Surface swaps on a nanobody against the DUF6396 domain-containing protein from Comamonas sp. NoAH

The DUF6396 domain-containing protein from Comamonas sp. NoAH presents a mixed surface to a nanobody. Its helices carry acidic residues (Asp14, Asp47), a greasy stretch (Leu50, Ile51, Leu63, Met73, Phe76) and a basic residue, Arg80, while a nearby loop runs from Asp86 to Glu91. A binder must therefore bring positive charge, negative charge and nonpolar surface to the right places at once. Binding effects here come from a computed interface score, and the structures are models too; nothing has been measured. Residues are numbered sequentially along each chain, not by an antibody scheme.

Target sequence: ADLGSPDGQAHVGDILIFDFKKRELGKSMLECAVAQNSALAAKNLADYHLIVSKDLALMLQALQKSTELGNSMAAFSLYRIFKSGDTGISEHAPITIDLERSRRYKKISDVLDQKPGAQLPEINSIVPLPPAPLPEWDGSFSFQRQPSAQ

Starting nanobody, the first current lead: QVQLQESGGGLVQAGGSLRLSCAASERISSFYAVGWFRQAPGREREFLAQIIIKYNYTYYAESVKDRTTISRDNAKNTVYLEMNNLNADDTGIYFCAATKYLGYTSSEDYDYWGQGTQVTVSS

Predicted structure:
Amino acid sequence: ADLGSPDGQAHVGDILIFDFKKRELGKSMLECAVAQNSALAAKNLADYHLIVSKDLALMLQALQKSTELGNSMAAFSLYRIFKSGDTGISEHAPITIDLERSRRYKKISDVLDQKPGAQLPEINSIVPLPPAPLPEWDGSFSFQRQPSAQ
Amino acid sequence: QVQLQESGGGLVQAGGSLRLSCAASERISSFYAVGWFRQAPGREREFLAQIIIKYNYTYYAESVKDRTTISRDNAKNTVYLEMNNLNADDTGIYFCAATKYLGYTSSEDYDYWGQGTQVTVSS
Repeated sequence: ADLGSPDGQAHVGDILIFDFKKRELGKSMLECAVAQNSALAAKNLADYHLIVSKDLALMLQALQKSTELGNSMAAFSLYRIFKSGDTGISEHAPITIDLERSRRYKKISDVLDQKPGAQLPEINSIVPLPPAPLPEWDGSFSFQRQPSAQ
Repeated sequence: QVQLQESGGGLVQAGGSLRLSCAASERISSFYAVGWFRQAPGREREFLAQIIIKYNYTYYAESVKDRTTISRDNAKNTVYLEMNNLNADDTGIYFCAATKYLGYTSSEDYDYWGQGTQVTVSS
């Protein structure tokens, strides 16, 4: 079967969820696209969990996955969330402010902006989501220390 | 450079209505959200409403939700704020703001701001 591009699946998933109210089908399509490493699909899944399912833990997990896959805008969203406790929609309980997590997400966002296409598979060794404790971090990223050489 | 321009302010009678426009220098689909804020003399800036552009999803401050509507017109590249049943407490400068990231009621969540439009409600 022609599954289309993962980012194309992300767009179709959004349309199914928000325009046609086919929420389970659209969510499944986003999940399939995330499994194919679409950072866009992971971001769209975060929007689904924020707006439709209203599951803040799954919303944060989707933003974390989108960040891992290189989406600087997802990282910036996590920076704001841990800085202020705001999720963008007030129907949810506030998230506990954590300024050190916020600072680490801001650094990640800045680096991903500067290096389009970079991914951060080690994200959970730098800034795991709560309740995991925040590990020690020297401020560096593995992709900065060893540039891709060919 | 992103620019936002509010229009539609002016003098309004108590009990009347206002309709403000926010025109953007780039397509509004490039923003995640657009919001409206206001600032009365001697008071702090107050969140009124936001729209998440891609999803046409709206949210309102509790104090104004029963008389306020935020909407958009993609063809005109414009976001609107309508407010009914105005009273003297609605007097102030009304600002349009936009963000490309998650944002909510905090003005710090919005990256682009218009210069504002004055609304004065007389009795």

Round 1 makes two swaps in CDR3, Tyr104Leu and Thr105Pro. In the binder, Tyr104 packs against the target's Asp86 and Gly88, while Thr105 only grazes Asp86. The pair is predicted to weaken binding, so both residues are restored. Leu104 now rests on the target's Thr87, Pro105 has no lasting contact, and the binder's Tyr59 loses its packing on Ser90. Leucine and proline probably offer too little polar character beside Asp86, though the two effects cannot be separated.

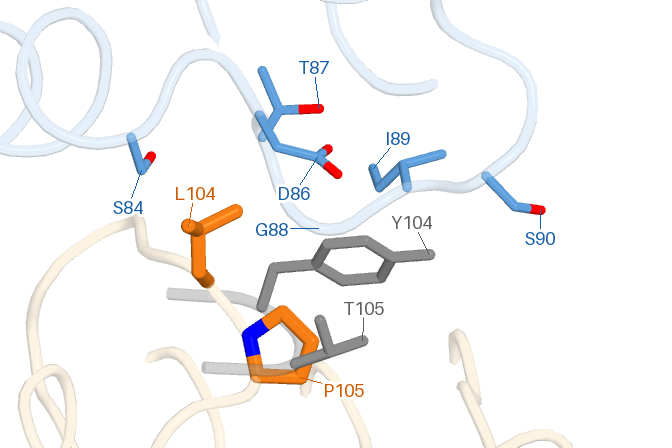
Tyr104Leu and Thr105Pro near the target's Ser84, Asp86, Thr87, Gly88, Ile89 and Ser90, with the old side chains gray, the new ones orange and the target's residues blue. Each close-up shows one of several predicted models, with close polar atoms joined by dashes; the description keeps to bonds found in a majority of the models.

Round 2 pairs Tyr57Glu in CDR2 with Lys100Gly in CDR3. Binder Tyr57 lies against the target's Ile51, and Lys100 makes slight contact with Met73. Predicted affinity is much lower, and the lead is unchanged. The model finds no reliable placement for either new residue. Glutamate would set a negative charge against nonpolar Ile51, a likely handicap, but the glycine may share the blame.

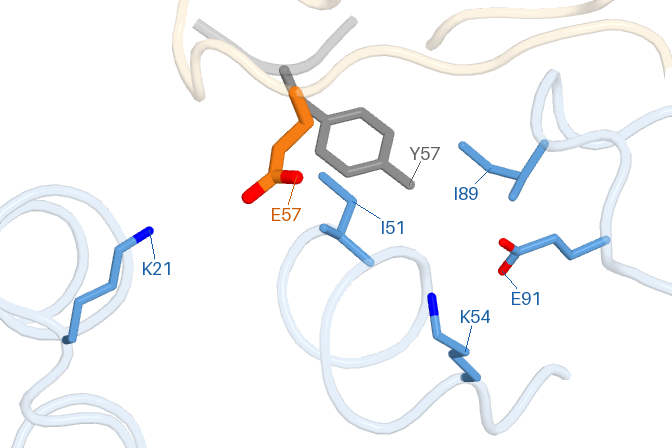
Tyr57Glu near the target's Lys21, Ile51, Lys54, Ile89 and Glu91.

In round 3, a single CDR3 swap, Asp111Ile, replaces a binder residue that forms a salt bridge with the target's Arg80. Binding is predicted to weaken, and Asp111 stays. Ile111 holds no stable contact, and hydrogen bonds from the binder's Tyr32 to Asp47 and Thr99 to Arg80 also disappear. The likely reason is that isoleucine has no charge with which to answer Arg80.

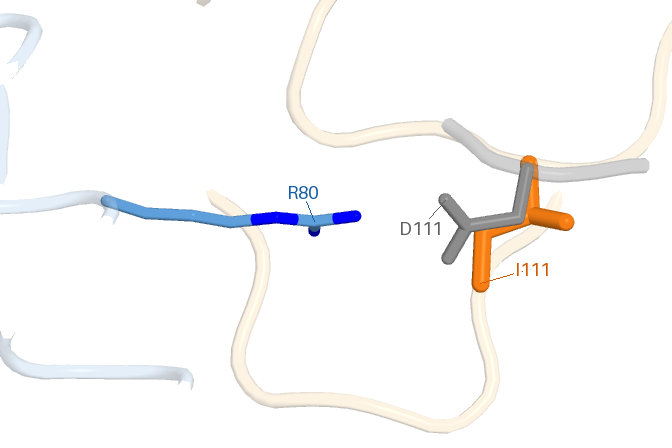
Asp111Ile near the target's Arg80.

Round 4 changes two CDR3 residues, Leu102Gln and Tyr104Asp. Leu102 packs on the target's Leu63 and Ser77; Tyr104 covers Asp86 and Gly88. The combination is predicted to weaken binding severely and is dropped. Neither new side chain has a dependable modelled position. A polar group replaces a nonpolar one at 102, and an acid arrives near Asp86 at 104; either could plausibly hurt, and the round does not say which matters more.

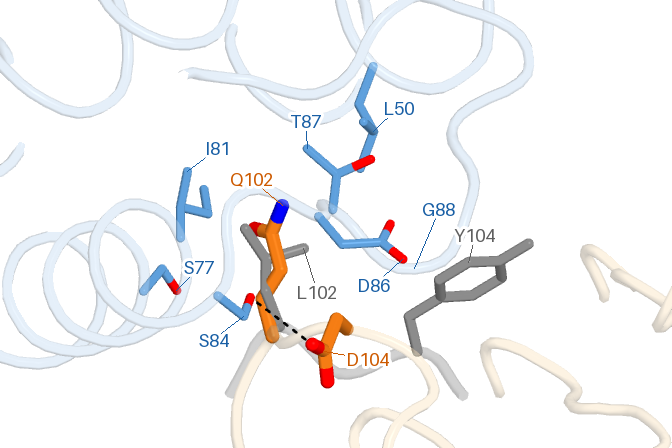
Leu102Gln and Tyr104Asp near the target's Leu50, Ser77, Ile81, Ser84, Asp86, Thr87 and Gly88.

Round 5 combines Tyr59Ser in CDR2 with Tyr101Trp in CDR3. Binder Tyr59 packs on the target's Ser90, and Tyr101 sits on Met73 and Phe76. Predicted affinity is lower, so the current lead stands. Trp101 keeps both of its predecessor's contacts, whereas Ser59 merely brushes Gly88 and Ile89. The binder's Gln50 gains a hydrogen bond to the backbone of Gly88, but Thr99 loses its bond to Arg80. Serine's small size may cost packing at 59, although tryptophan is not cleared by this test.

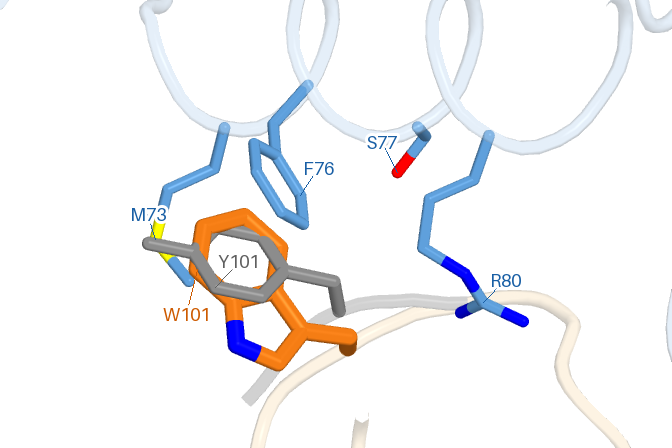
Tyr101Trp near the target's Met73, Phe76, Ser77 and Arg80.

Round 6 returns to position 59 with Tyr59Leu and adds Leu102Phe. The outgoing residues pack on the target's Ser90 and on Leu63 and Ser77, respectively. The pair is predicted to weaken binding, and neither swap is kept. Phe102 reaches Leu50, Ser77, Ile81 and Thr87 and makes a backbone hydrogen bond to Arg80, yet Leu59 has no steady contact and the binder's Tyr32 loses its bond to Asp47. The losses at 59 and 32 may outweigh the new packing.

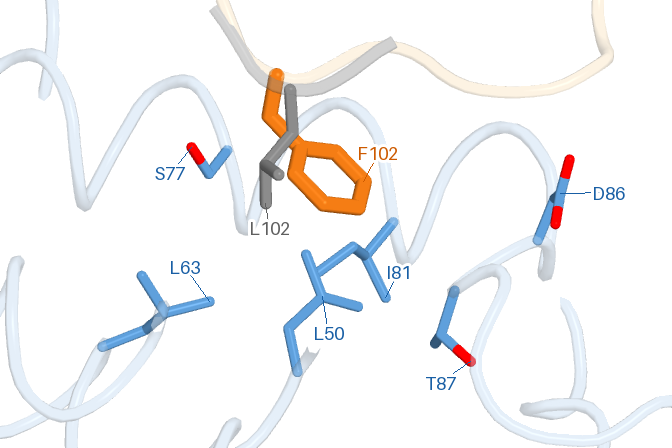
Leu102Phe near the target's Leu50, Leu63, Ser77, Ile81, Asp86 and Thr87.

Round 7 tests Lys54Thr alone, in CDR2, where the binder's Lys54 forms a salt bridge with the target's Asp14. Predicted affinity is much lower, and lysine is retained. The model cannot place Thr54 with confidence. Threonine carries no positive charge, so the attraction to Asp14 is probably what is missed.

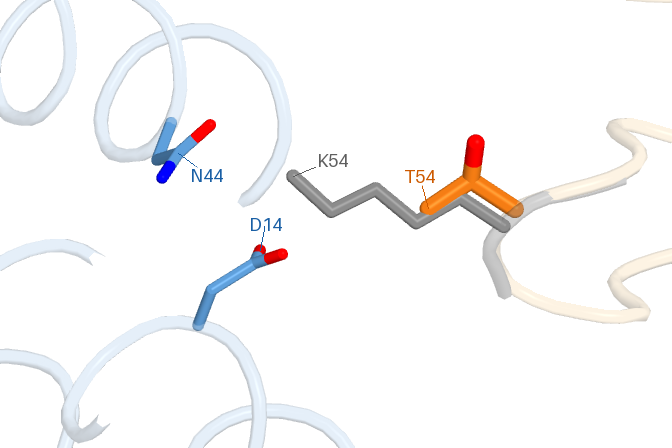
Lys54Thr near the target's Asp14 and Asn44.

Round 8 is another single swap, Tyr57Met, at the CDR2 residue that packs on the target's Ile51. It is predicted to weaken binding, and Tyr57 remains. Met57 still packs on Ile51, so the local contact does not account for the result. The hydrogen bond between the binder's Tyr32 and the target's Asp47 is lost, which may contribute.

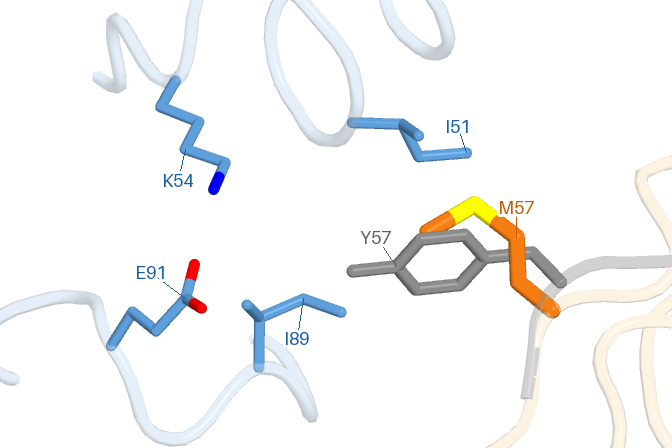
Tyr57Met near the target's Ile51, Lys54, Ile89 and Glu91.

In round 9 the swap is Asp109Thr, in CDR3. Binder Asp109 makes a backbone hydrogen bond to the target's Arg80 while its own negative charge lies close to that of Asp86. Binding is predicted to weaken greatly, so aspartate is restored. No trustworthy position emerges for Thr109. With only a hydroxyl group to offer, threonine may give too little polar contact beside Arg80.

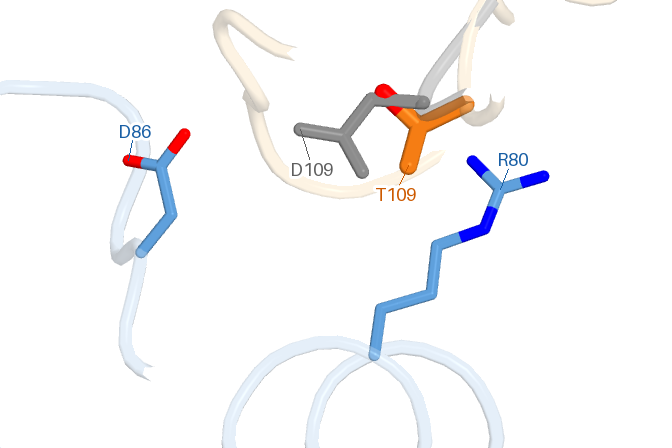
Asp109Thr near the target's Arg80 and Asp86.

Round 10 joins Lys100Ser to Asp111Phe, both in CDR3. Lys100 grazes the target's Met73, and Asp111 holds the salt bridge with Arg80. Predicted affinity is lower, and both swaps are discarded. Ser100 touches Met73 as lightly as before, and Phe111 packs on Phe76. The binder's Thr99 and Asp109 lose their hydrogen bonds to Arg80, and Leu102 its packing on Ser77. Packing by an uncharged ring probably does not repay the lost salt bridge.

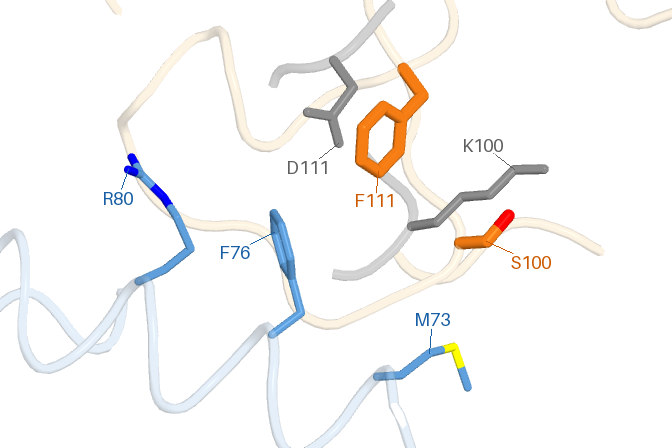
Asp111Phe and Lys100Ser near the target's Met73, Phe76 and Arg80.

Round 11 puts an acid at position 101 through Tyr101Asp, where the binder's tyrosine packs on the target's Met73 and Phe76. The swap is predicted to weaken binding by a large margin, and the tyrosine returns. The model gives Asp101 no dependable placement. A small charged side chain is likely a poor match for these two nonpolar residues.

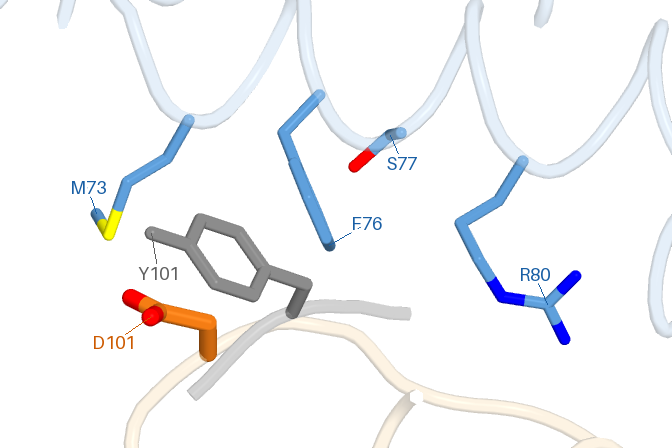
Tyr101Asp near the target's Met73, Phe76, Ser77 and Arg80.

Round 12 makes one swap, Tyr104Ser, at the CDR3 position that covers the target's Asp86 and Gly88. It is predicted to strengthen binding, and Ser104 is carried into a new current lead. Ser104 still packs on Asp86. Elsewhere in the binder, Gln50 gains a hydrogen bond to the backbone of Gly88 and Lys54 a salt bridge with Asp47, while Tyr32 loses its bond to Asp47 and Tyr55 its contacts with Asp14. A small, uncharged polar residue may simply suit this loop better than a bulky ring.

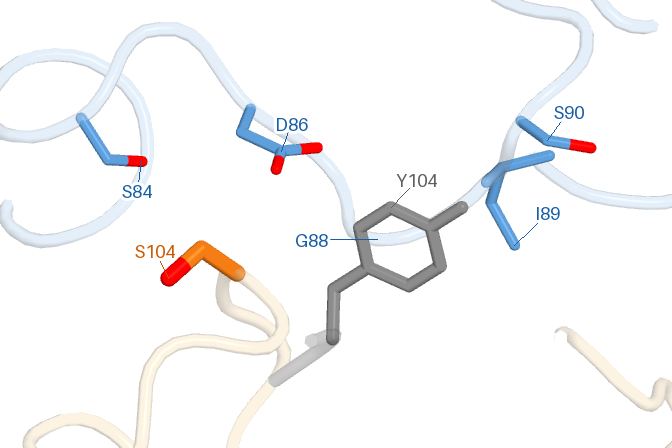
Tyr104Ser near the target's Ser84, Asp86, Gly88, Ile89 and Ser90.

Round 13 pairs Tyr55Ile in CDR2 with Thr99Asp in CDR3. In the current lead, Tyr55 packs on the target's Phe18, Asp47 and Ile51 and hydrogen-bonds to Asp47; Thr99 hydrogen-bonds to Arg80. Together the swaps are predicted to weaken binding, and the lead is kept. Asp99 does form a salt bridge with Arg80, but Ile55 retains only Phe18 and Ile51. Isoleucine cannot make a side-chain hydrogen bond to Asp47, which may explain part of the loss.

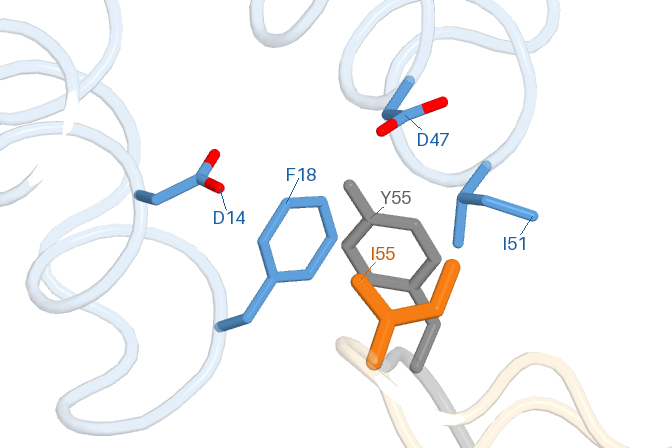
Tyr55Ile near the target's Asp14, Phe18, Asp47 and Ile51.

Round 14 changes Tyr32Asn in CDR1 and Lys100His in CDR3. In this lead the two old residues make only light contact, with the target's Leu50 and Met73. Predicted affinity is nevertheless much lower, and both are restored. Asn32 has no steady contact, and His100 still grazes Met73. The binder's Thr105 gains hydrogen bonds to Asp86, while Leu102 loses its packing on Leu50. These modest changes do not explain so large a drop.

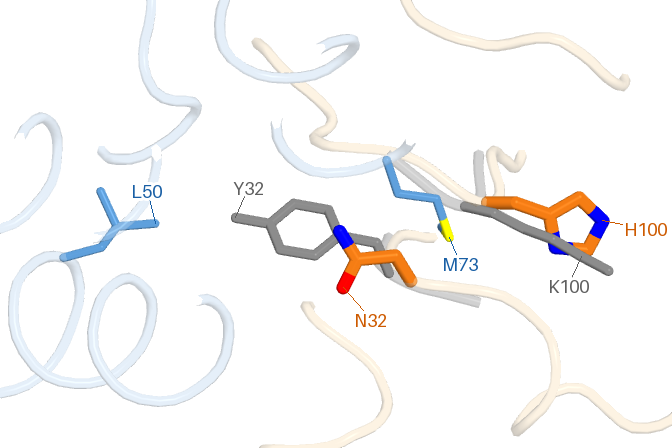
Lys100His and Tyr32Asn near the target's Leu50 and Met73.

Round 15 combines Tyr57Phe with Tyr101Glu. Tyr57 packs on the target's Ile51 and Ile89 and hydrogen-bonds to Glu91, and Tyr101 packs on Met73, Phe76 and Arg80. The pair is predicted to weaken binding greatly and goes no further. Phe57 keeps its packing but not its hydrogen bond; Glu101 stays against Met73 and Phe76 and adds a backbone hydrogen bond to Arg80. An acid against nonpolar side chains is again a plausible cause, with the share due to Phe57 unknown.

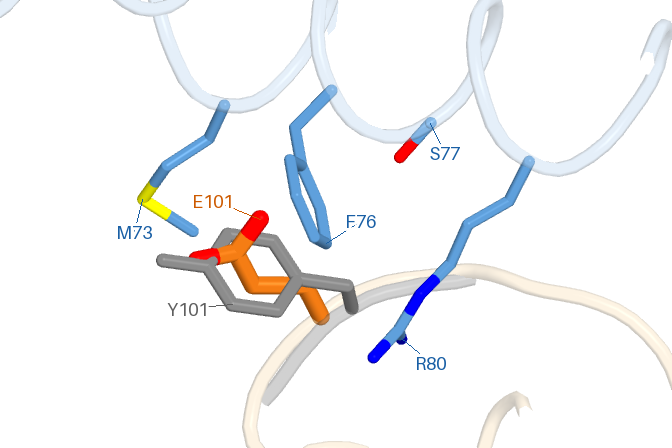
Tyr101Glu near the target's Met73, Phe76, Ser77 and Arg80.

Round 16 swaps Ser106Arg and Asp109Asn in CDR3. Ser106 has no stable contact; Asp109 packs on the target's Arg80 and joins it through a backbone hydrogen bond and a salt bridge. Predicted affinity is higher, and both swaps enter the current lead. Arg106 packs on Ser84 and Asp86, while Asn109 keeps the packing and backbone bond to Arg80 and gains a hydrogen bond to Ser84. The binder's Tyr32 regains its bond to Asp47, though Lys54 loses its salt bridge there. Arginine's positive charge near Asp86 is a likely help, but the two swaps are not tested apart.

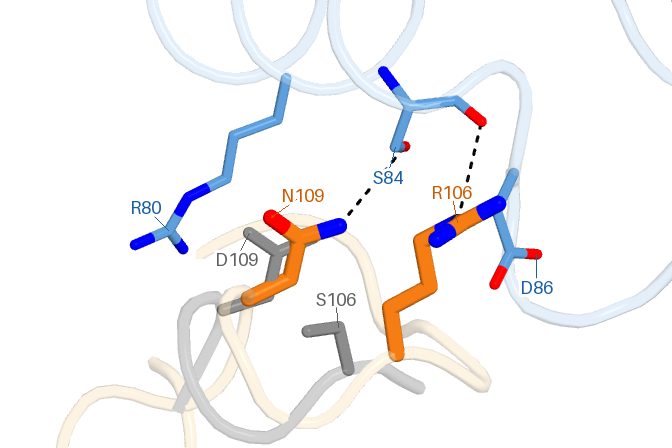
Asp109Asn and Ser106Arg near the target's Arg80, Ser84 and Asp86.

Round 17 tries Tyr59His with Asn109Glu. Binder Tyr59 packs on the target's Gly88 and Ile89; Asn109 contacts Arg80 and Ser84 as just described. Binding is predicted to weaken sharply, and the lead is unaltered. Glu109 reproduces all the listed contacts of Asn109, so these do not explain the drop. His59 only skims Gly88 and Ile89, and that thinner packing may play a part.

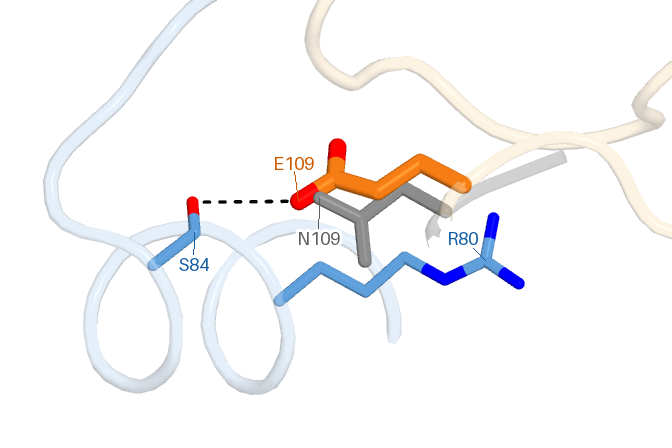
Asn109Glu near the target's Arg80 and Ser84.

Round 18 brings Tyr57Gln in CDR2 and Gly103Ala in CDR3. Tyr57 packs on the target's Ile51 and Ile89 and hydrogen-bonds to the target's Lys54; Gly103 lightly touches Asp86, Thr87 and Gly88. The pair is predicted to strengthen binding, and both swaps are carried forward. Gln57 still packs on Ile51, and Ala103 packs on Arg80 and Asp86. The binder's Phe47 and Tyr60 gain contacts with Ser90, while Thr99 loses its bond to Arg80. Alanine's added methyl group may supply useful contact, but the credit remains shared.

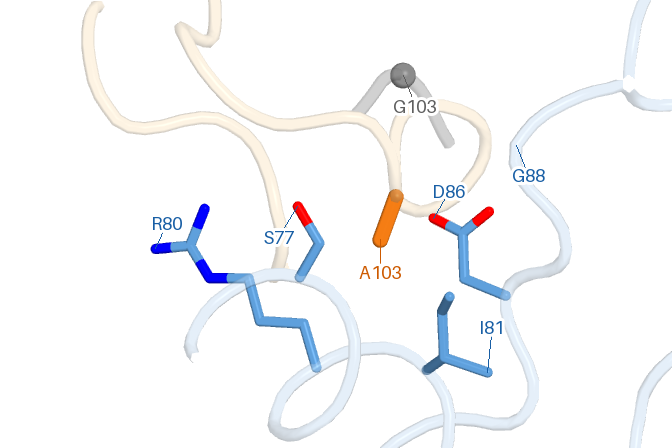
Gly103Ala near the target's Ser77, Arg80, Ile81, Asp86 and Gly88, with the old binder laid onto the new pose.

The best design overall is this lead, which carries Tyr57Gln, Gly103Ala, Tyr104Ser, Ser106Arg and Asp109Asn. Its predicted affinity is much higher than that of the starting nanobody.

Final nanobody: QVQLQESGGGLVQAGGSLRLSCAASERISSFYAVGWFRQAPGREREFLAQIIIKYNQTYYAESVKDRTTISRDNAKNTVYLEMNNLNADDTGIYFCAATKYLASTRSENYDYWGQGTQVTVSS

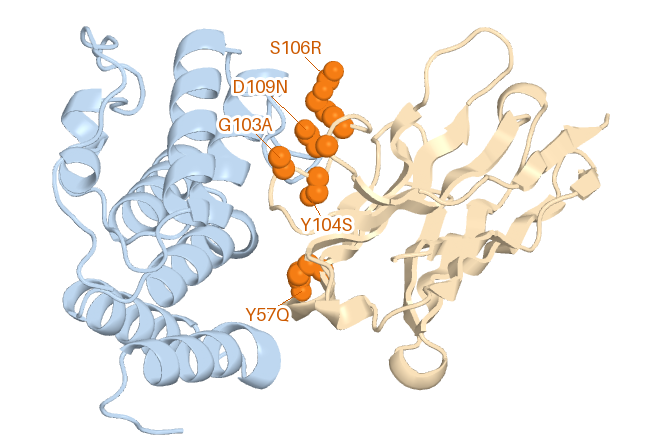
The whole final complex, with the target pale blue, the binder pale orange and the side chains that differ from the start as orange spheres.

For this target, the predictions favor charge matched to charge at two binder positions: Lys54 facing Asp14 and Asp111 facing Arg80. Removing either charge alone is predicted to cost affinity, heavily at 54. Between them, position 101 needs an aromatic side chain over Met73 and Phe76. Aspartate there fares badly by itself, and glutamate does so in a pair. Position 102 appears to want a nonpolar residue, with leucine the best seen, although its alternatives are tested only in pairs.

Near Asp86, a small polar residue is favored at 104, where serine alone improves on tyrosine. Arginine at 106 and asparagine at 109 are favored as a pair; threonine at 109 is strongly disfavored, and glutamate fails there alongside another swap. Alanine at 103 and glutamine at 57 are likewise supported only together. At 57, packing on Ile51 is not enough, since methionine keeps it and still loses ground. Tyrosine remains the best residue seen at 32, 55 and 59, but every replacement there comes with a second swap, so that advice is more tentative. Above all, the predictions advise against acids facing the Met73 and Phe76 patch and against giving up the charges that meet Asp14 and Arg80.